# Designing a minibinder against tRNA 2-thiouridine synthesizing protein C

The surface that this minibinder covers on tRNA 2-thiouridine synthesizing protein C from Simiduia consists of a helix and the strands beside it. The helix runs from a group of charged residues, through a patch of alanines, to a phenylalanine. The binder, 64 residues long, lays four strands across this surface.

Target sequence: MQPITTPKKLLFIFTHAGTTDLRAKEGLDALLAAAAFEQSISVVFMGDGVWTLHSPSNPGALGLPAINKQLPALSLYGIDKLYAISTDISQRHISCALENLCLIDDQQLTALIREASQVLRF

Starting binder sequence: REFTIDDVNYYLERARANGDSRRVEFRRDGTRVIAIYVPRLGRIIIFFLYADTNDLRVIIIDLR

Backbone model:
């Protein structure tokens, strides 16, 4: 199947925790849908959105959402550009098991936004 | 601009009539998610249909 158009760079920014906010769930579904149309996708977790990345070592300690379990599967859909704001991770003591997560600062985020054809915030 | 159920049916019929792979649908937690590419608009339109409430939410990705 040929791509619909020349691939565009889409940036998805998650600012809300996936367990308690419908916007985060809609963002994940939109992300997967966009991947089905072969667009270039980058994902940034920042602010409270970084809670979605948290993988506690005790499975009974927190009621984390199913979205947390879906994150490793993103690479199967061709979504490998995952980022998080370093200070938001450290301030919340986020424990993330994803090996392909890249920690970035504000300047790197600005560059991602500048390069994106469209930015969608959740 | 808000999309209605009639708009959803219109775009779904156009996608089916073209016989291409420009339509994706899946379900998540009682929500039906339908994404279509509309060539004339250069857009991907994503519908979130909540079966229990009849709510419709729409995300538009502009590819032009």
């Amino acid at each position: 199947m040929q791509p619909i158009t020349t691939p565009k760079k889409l940036l998805f920014i998650f600012t809300h925790a996936g367990t308690t906010d419908l916007r985060a769930k809609e963002g994940l579904d939109a992300l997967l849908a966009a991947a089905a149309f072969e667009q270039s996708i980058s994902v940034v977790f920042m602010g409270d959105g970084v809670w979605t990345l948290h993988s506690p070592s005790n499975p009974g300690a927190l009621g984390l959402p199913a979205i947390n379990k879906q994150l490793p599967a993103l690479s199967l859909y061709g979504i490998d550009k995952l980022y998080a704001i370093s200070t938001d991770i450290s301030q919340r003591h986020i424990s993330c098991a994803l090996e392909n997560l890249c920690l970035i600062d504000d300047q790197q985020l600005t560059a991602l936004i500048r390069e994106a054809s469209q930015v969608l915030r959740f | 601009r808000e999309f209605t159920i009639d708009d959803v049916n219109y775009y779904l019929e156009r996608a089916r009539a073209n016989g291409d792979s420009r339509r994706v649908e899946f379900r998540r937690d009682g929500t039906r998610v339908i994404a279509i590419y509309v060539p004339r608009l250069g857009r991907i339109i994503i519908f979130f249909l909540y079966a229990d409430t009849n709510d419709l939410r729409v995300i538009i990705i502009d590819l032009r």

Every structure and every effect on binding described here comes from computation, not measurement. Each mutant is made from, and compared with, the best design so far, called the working design. All substitutions are in the binder.

## The sheet over the target helix

What happens when Val24, on the binder's first strand, changes to Leu? Computed binding goes up sharply. Both side chains rest against target Phe37, but with Leu, binder Ile44 also meets target Ala34, and binder Ile59 reaches target Glu26 and Ala30. A salt bridge to target Lys25 and a backbone hydrogen bond to target Gln118 are lost. The slightly longer side chain may let the sheet settle better on the helix. This mutant becomes the working design.

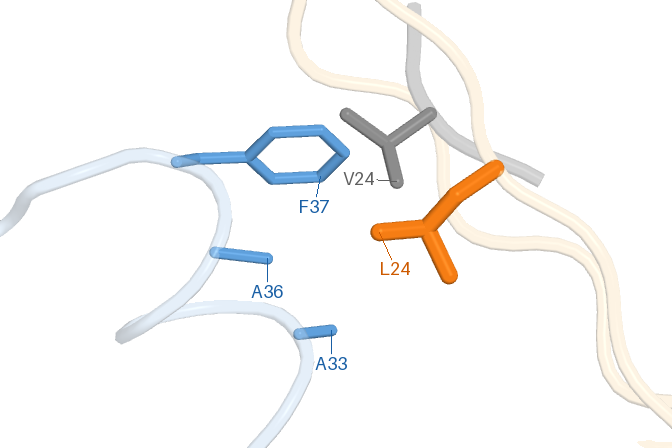
Val24 to Leu, with the old side chain in gray, the new one in orange, and target Ala33, Ala36 and Phe37 in blue. Only one of the repeated predictions is pictured each time, with dashes for its possible hydrogen bonds; the text follows the consensus of the predictions, so the two can differ.

How does Leu24 to Met compare? Predicted binding is about the same. Met keeps the contact with target Phe37 and adds Ala33 and Ala36, yet touching more residues brings no clear benefit. Leu stays.

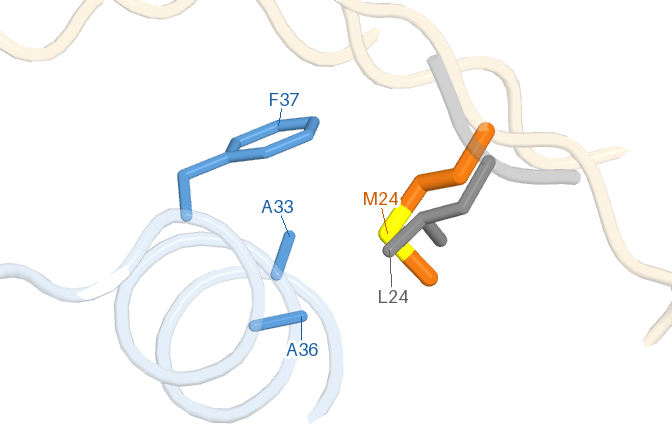
Leu24 to Met, beside target Ala33, Ala36 and Phe37.

What does Val33 to Ala do on the second strand? The mutant ranks far lower. Val sits against target Asp29, which Ala only grazes, and binder Arg28 also stops packing against that aspartate. The two methyl groups of valine probably help fill the space around it.

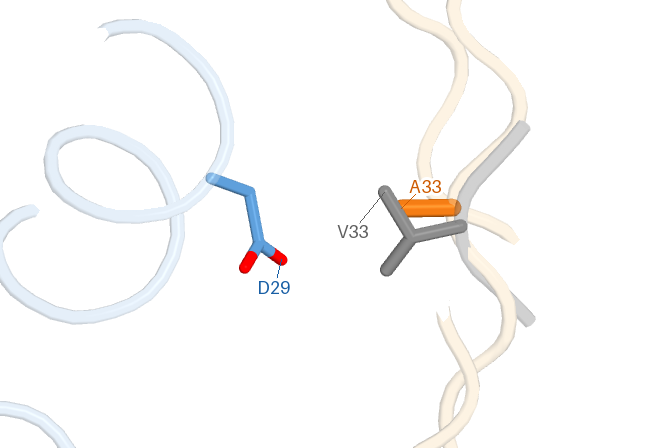
Val33 to Ala, next to target Asp29.

And Arg28 to Phe, on the first strand? It is predicted to impair binding severely. Arg lies against target Asp29 and forms a salt bridge with it, which an uncharged ring cannot do. The mutant cannot be placed reliably on the target, so the missing charge pair is a likely cause, but the new contacts are unknown.

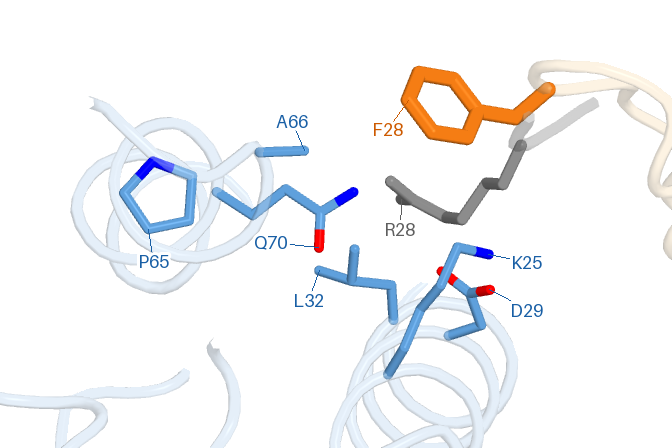
Arg28 to Phe, with target residues including Lys25, Asp29 and Gln70.

How does the third strand respond to Phe48 to Trp? Computed binding holds roughly level. Trp covers target Glu26 and Asp29 as Phe does and adds a hydrogen bond to Asp29, while binder Ile59 loses touch with target Glu26 and Ala30. Gain and loss may cancel, and Phe is kept.

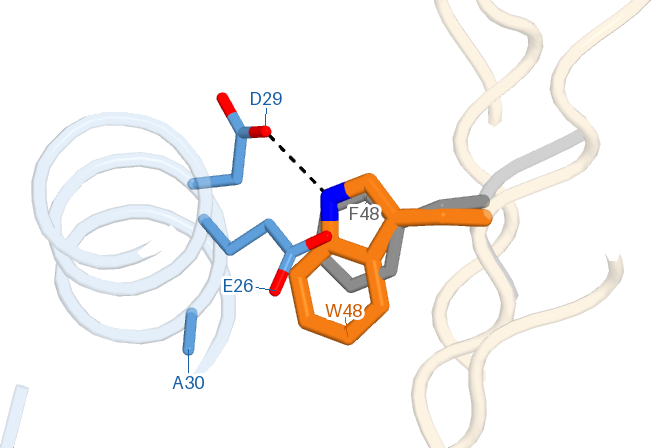
Phe48 to Trp, with target Glu26, Asp29 and Ala30.

## The binder's own helix

What comes of Leu12 to Thr, in the binder's helix? Predicted binding is stronger. Neither side chain makes a lasting contact with the target, so the contacts do not explain the gain; an effect on the binder's own fold is one possibility. Thr12 joins Leu24 in the working design.

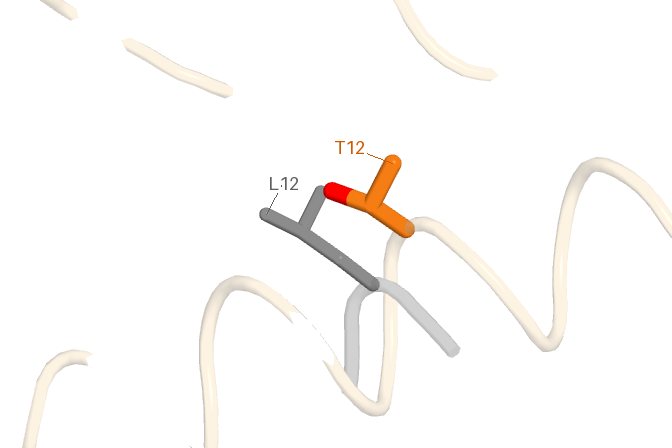
Leu12 to Thr, with no target residue near enough to be drawn.

## The third strand

How does Ile46 to Thr fare? It underperforms in silico. Ile presses on target Ala30, whereas Thr only brushes Ala30 and Ala33. Alanine side chains offer a hydroxyl group no hydrogen-bond partner, so this patch probably prefers a nonpolar neighbor.

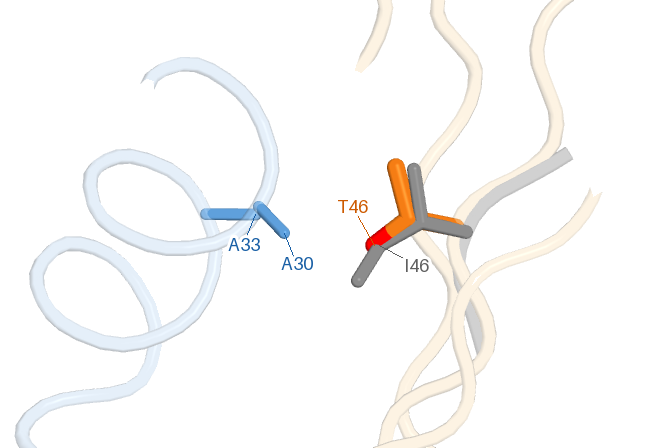
Ile46 to Thr, opposite target Ala30 and Ala33.

What is the effect of Phe48 to Val? Computed binding goes down steeply. The ring spans target Glu26 and Asp29, but Val hardly reaches Asp29, and other binder residues lose contacts with target Leu10, Leu22 and Ala34. Although some new contacts appear, mainly from binder Arg28, removing the broad ring seems to unsettle the sheet.

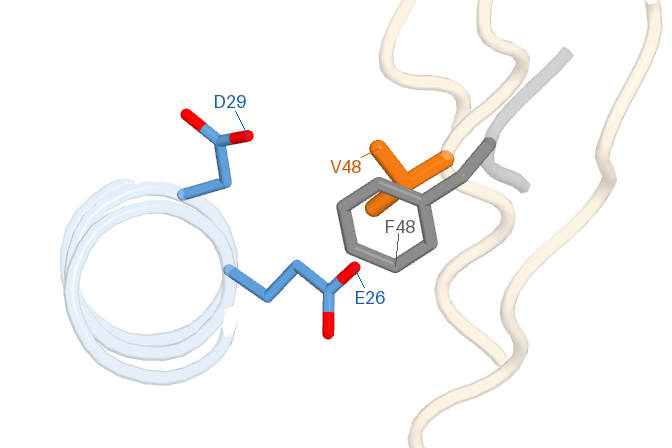
Phe48 to Val, near target Glu26 and Asp29.

What about Phe48 to Gln? This mutant ranks far below the working design. Gln touches target Glu26 and hydrogen bonds to its backbone, but no longer covers Asp29. Binder Phe26 also leaves that aspartate, and binder Tyr50 leaves target Leu22. Even opposite acidic residues, a flat aromatic face appears to be worth more than a hydrogen bond.

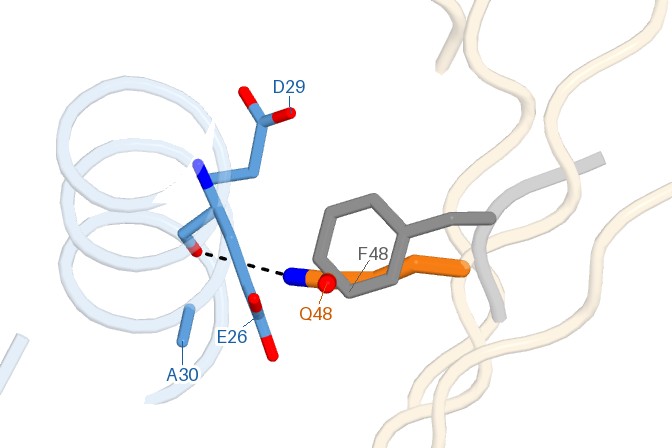
Phe48 to Gln, with target Glu26, Asp29 and Ala30.

## The target strands and the nonpolar end of its helix

Near the binder's C terminus, what does Leu63 to Met bring? Predicted binding is weaker. Both residues contact target Leu10 and Gln39, and the mutant even adds a backbone hydrogen bond to target Lys8. The contacts give no clear reason for the decline.

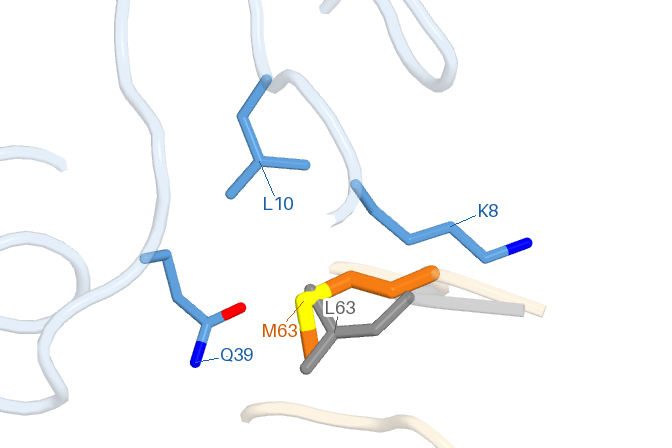
Leu63 to Met, among target Lys8, Leu10 and Gln39.

With Thr12 in place, how does Leu24 to Val turn out? It underperforms in silico by a wide margin. Val still touches target Phe37, and Ala36 too, but binder Arg22, Ile44 and Arg57 lose their contacts with target Phe37, Ala34 and Leu22, respectively. This reversal supports the idea that position 24 affects how the whole sheet sits.

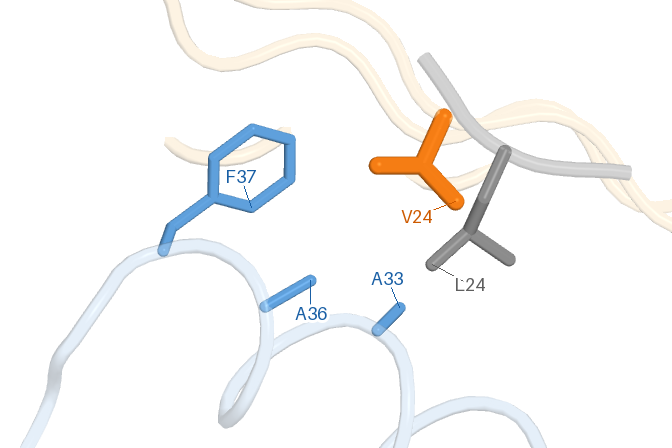
Leu24 to Val, beside target Ala33, Ala36 and Phe37.

Where does Ile46 to Val rank? It comes out about even with the working design, which keeps Ile. Val preserves the contact with target Ala30. Because Val and Thr are nearly the same shape, the earlier loss with Thr probably reflects polarity more than size.

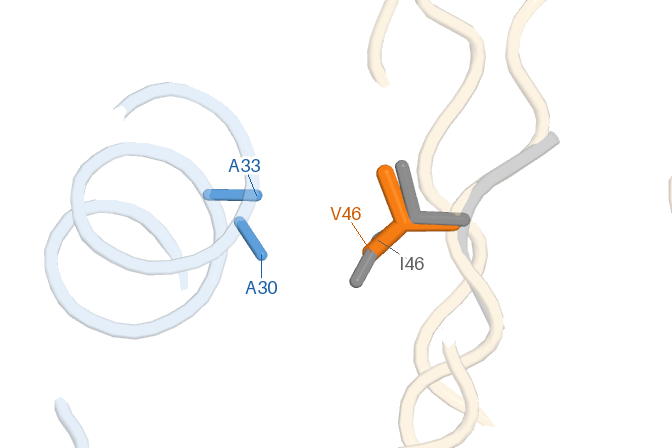
Ile46 to Val, opposite target Ala30 and Ala33.

What follows from Ile61 to Lys, on the fourth strand? Predicted binding is much weaker. Ile nestles against target Leu10 and Leu120, while the mutant yields no trustworthy arrangement of the complex. Burying a charge among leucines is generally costly, which may account for the result.

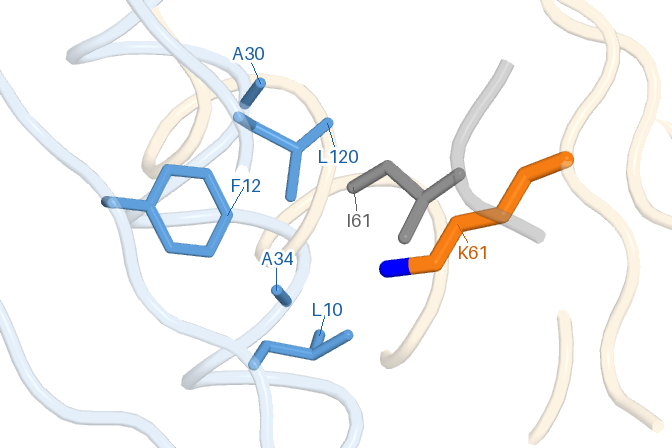
Ile61 to Lys, laid onto the earlier design's pose, with target Leu10, Phe12, Ala30, Ala34 and Leu120.

How does Leu63 to Ile perform? Computed binding is essentially unchanged, and Leu remains. Ile meets the same target residues, Leu10 and Gln39. Set beside the Met result, this suggests that a branched nonpolar side chain suits the site.

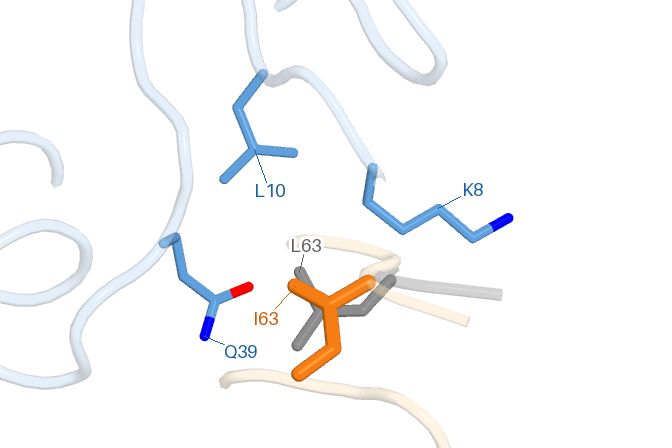
Leu63 to Ile, among target Lys8, Leu10 and Gln39.

What does Leu24 to Phe do? It is predicted to impair binding greatly. The ring touches target Leu32, Ala33 and Ala36 as well as Phe37, but binder Arg22, Ile44 and Arg57 lose the same contacts as they do with Val. Too much bulk here seems to shift the sheet just as too little reach does.

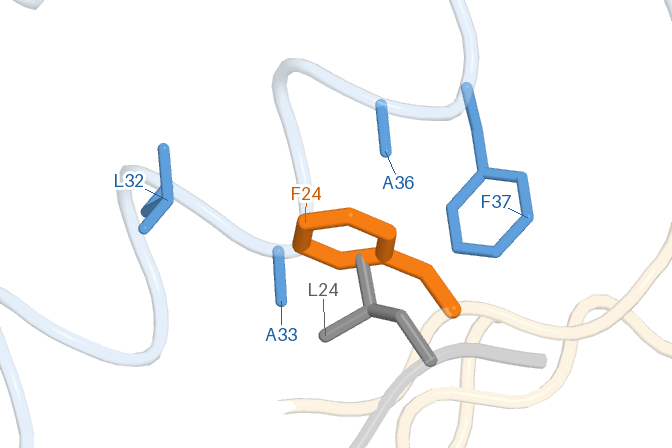
Leu24 to Phe, with target Leu32, Ala33, Ala36 and Phe37.

## Across the interface, from the charged patch to the C-terminal loop

What happens with Arg28 to Glu? Computed binding goes down a long way. Arg contacts target Lys25 and pairs with target Asp29, whereas Glu finds no stable partner and is probably repelled by the aspartate. Binder Arg27 forms a salt bridge to target Asp29 instead, but binder Arg22 and Leu24 come away from target Phe37.

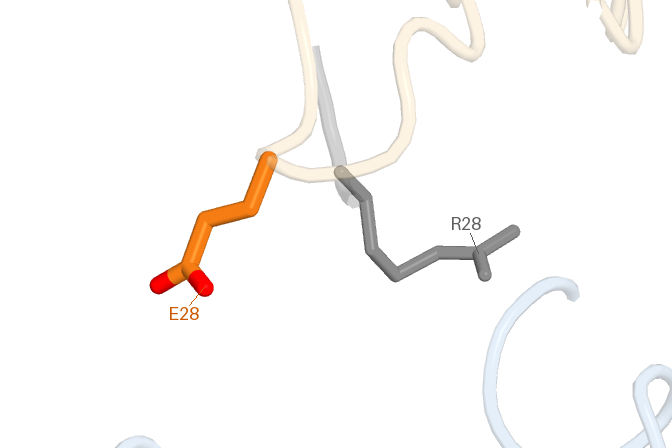
Arg28 to Glu, with the old binder laid onto the new pose and no target residue near enough to be drawn.

How does Ile46 to Met compare? The mutant ranks much lower. Met extends beyond target Ala30 to Ala33 and Ala34, while binder Ile44 loses target Ala34, and binder Tyr50 and Arg57 lose target Leu22. The longer chain may crowd the gap between sheet and helix.

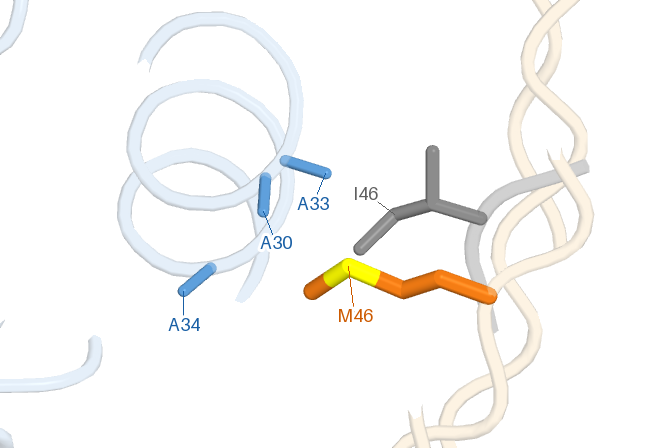
Ile46 to Met, facing target Ala30, Ala33 and Ala34.

And Leu63 to Glu? Predicted binding weakens. Glu touches target Lys8 and hydrogen bonds to target Gln39, but gives up the packing of Leu against target Leu10 and Gln39. The polar contact apparently does not repay that loss.

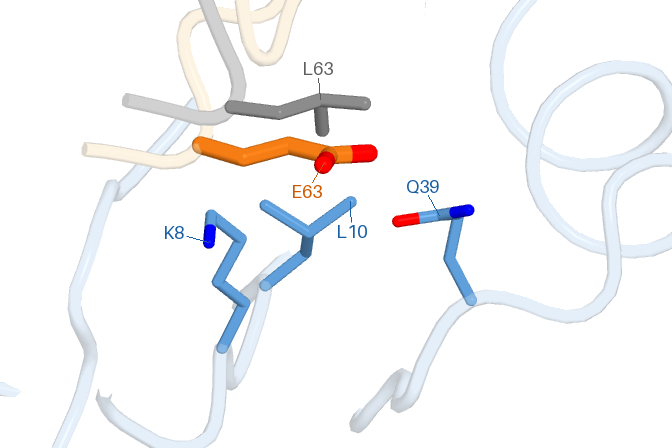
Leu63 to Glu, among target Lys8, Leu10 and Gln39.

## The whole interface

The best design carries Val24 to Leu and Leu12 to Thr. It ranks far higher than the starting binder, and its interface is predicted with confidence.

Final binder sequence: REFTIDDVNYYTERARANGDSRRLEFRRDGTRVIAIYVPRLGRIIIFFLYADTNDLRVIIIDLR

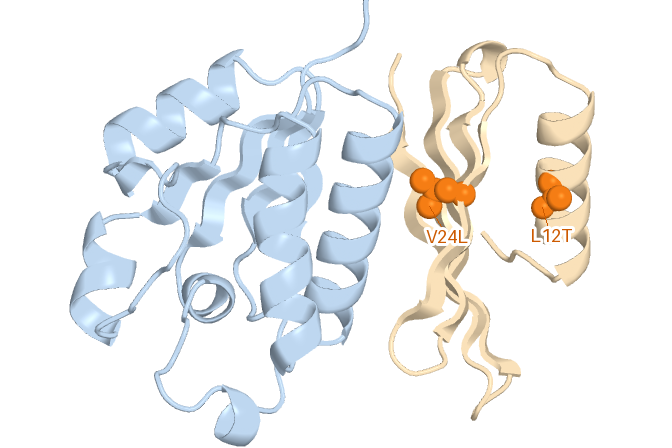
The final complex, with the target in pale blue, the binder in pale orange, and the side chains that differ from the start as orange spheres.

Around target Glu26 and Asp29, the predictions favor a complementary charge together with close packing. Binder position 28 does best with Arg, position 33 with Val rather than Ala, and position 48 with an aromatic ring, either Phe or Trp.

Along the nonpolar part of the target helix, they favor side chains of matching size: Leu or Met at binder position 24 against target Phe37, and Ile or Val at position 46 against target Ala30. Toward target Leu10, they favor branched nonpolar residues, with Ile at binder position 61 and Leu or Ile at 63. Away from the interface, Thr is preferred to Leu at position 12, for reasons the contacts leave open.

The predictions argue against removing the positive charge at 28 or the ring at 48, and against polar or charged residues at 46, 61 and 63. They also disfavor Val at 24 and Met at 63, and they warn against adding bulk just to touch more of the target: Phe24 and Met46 each reach more target residues, yet both cost contacts elsewhere and sharply weaken predicted binding.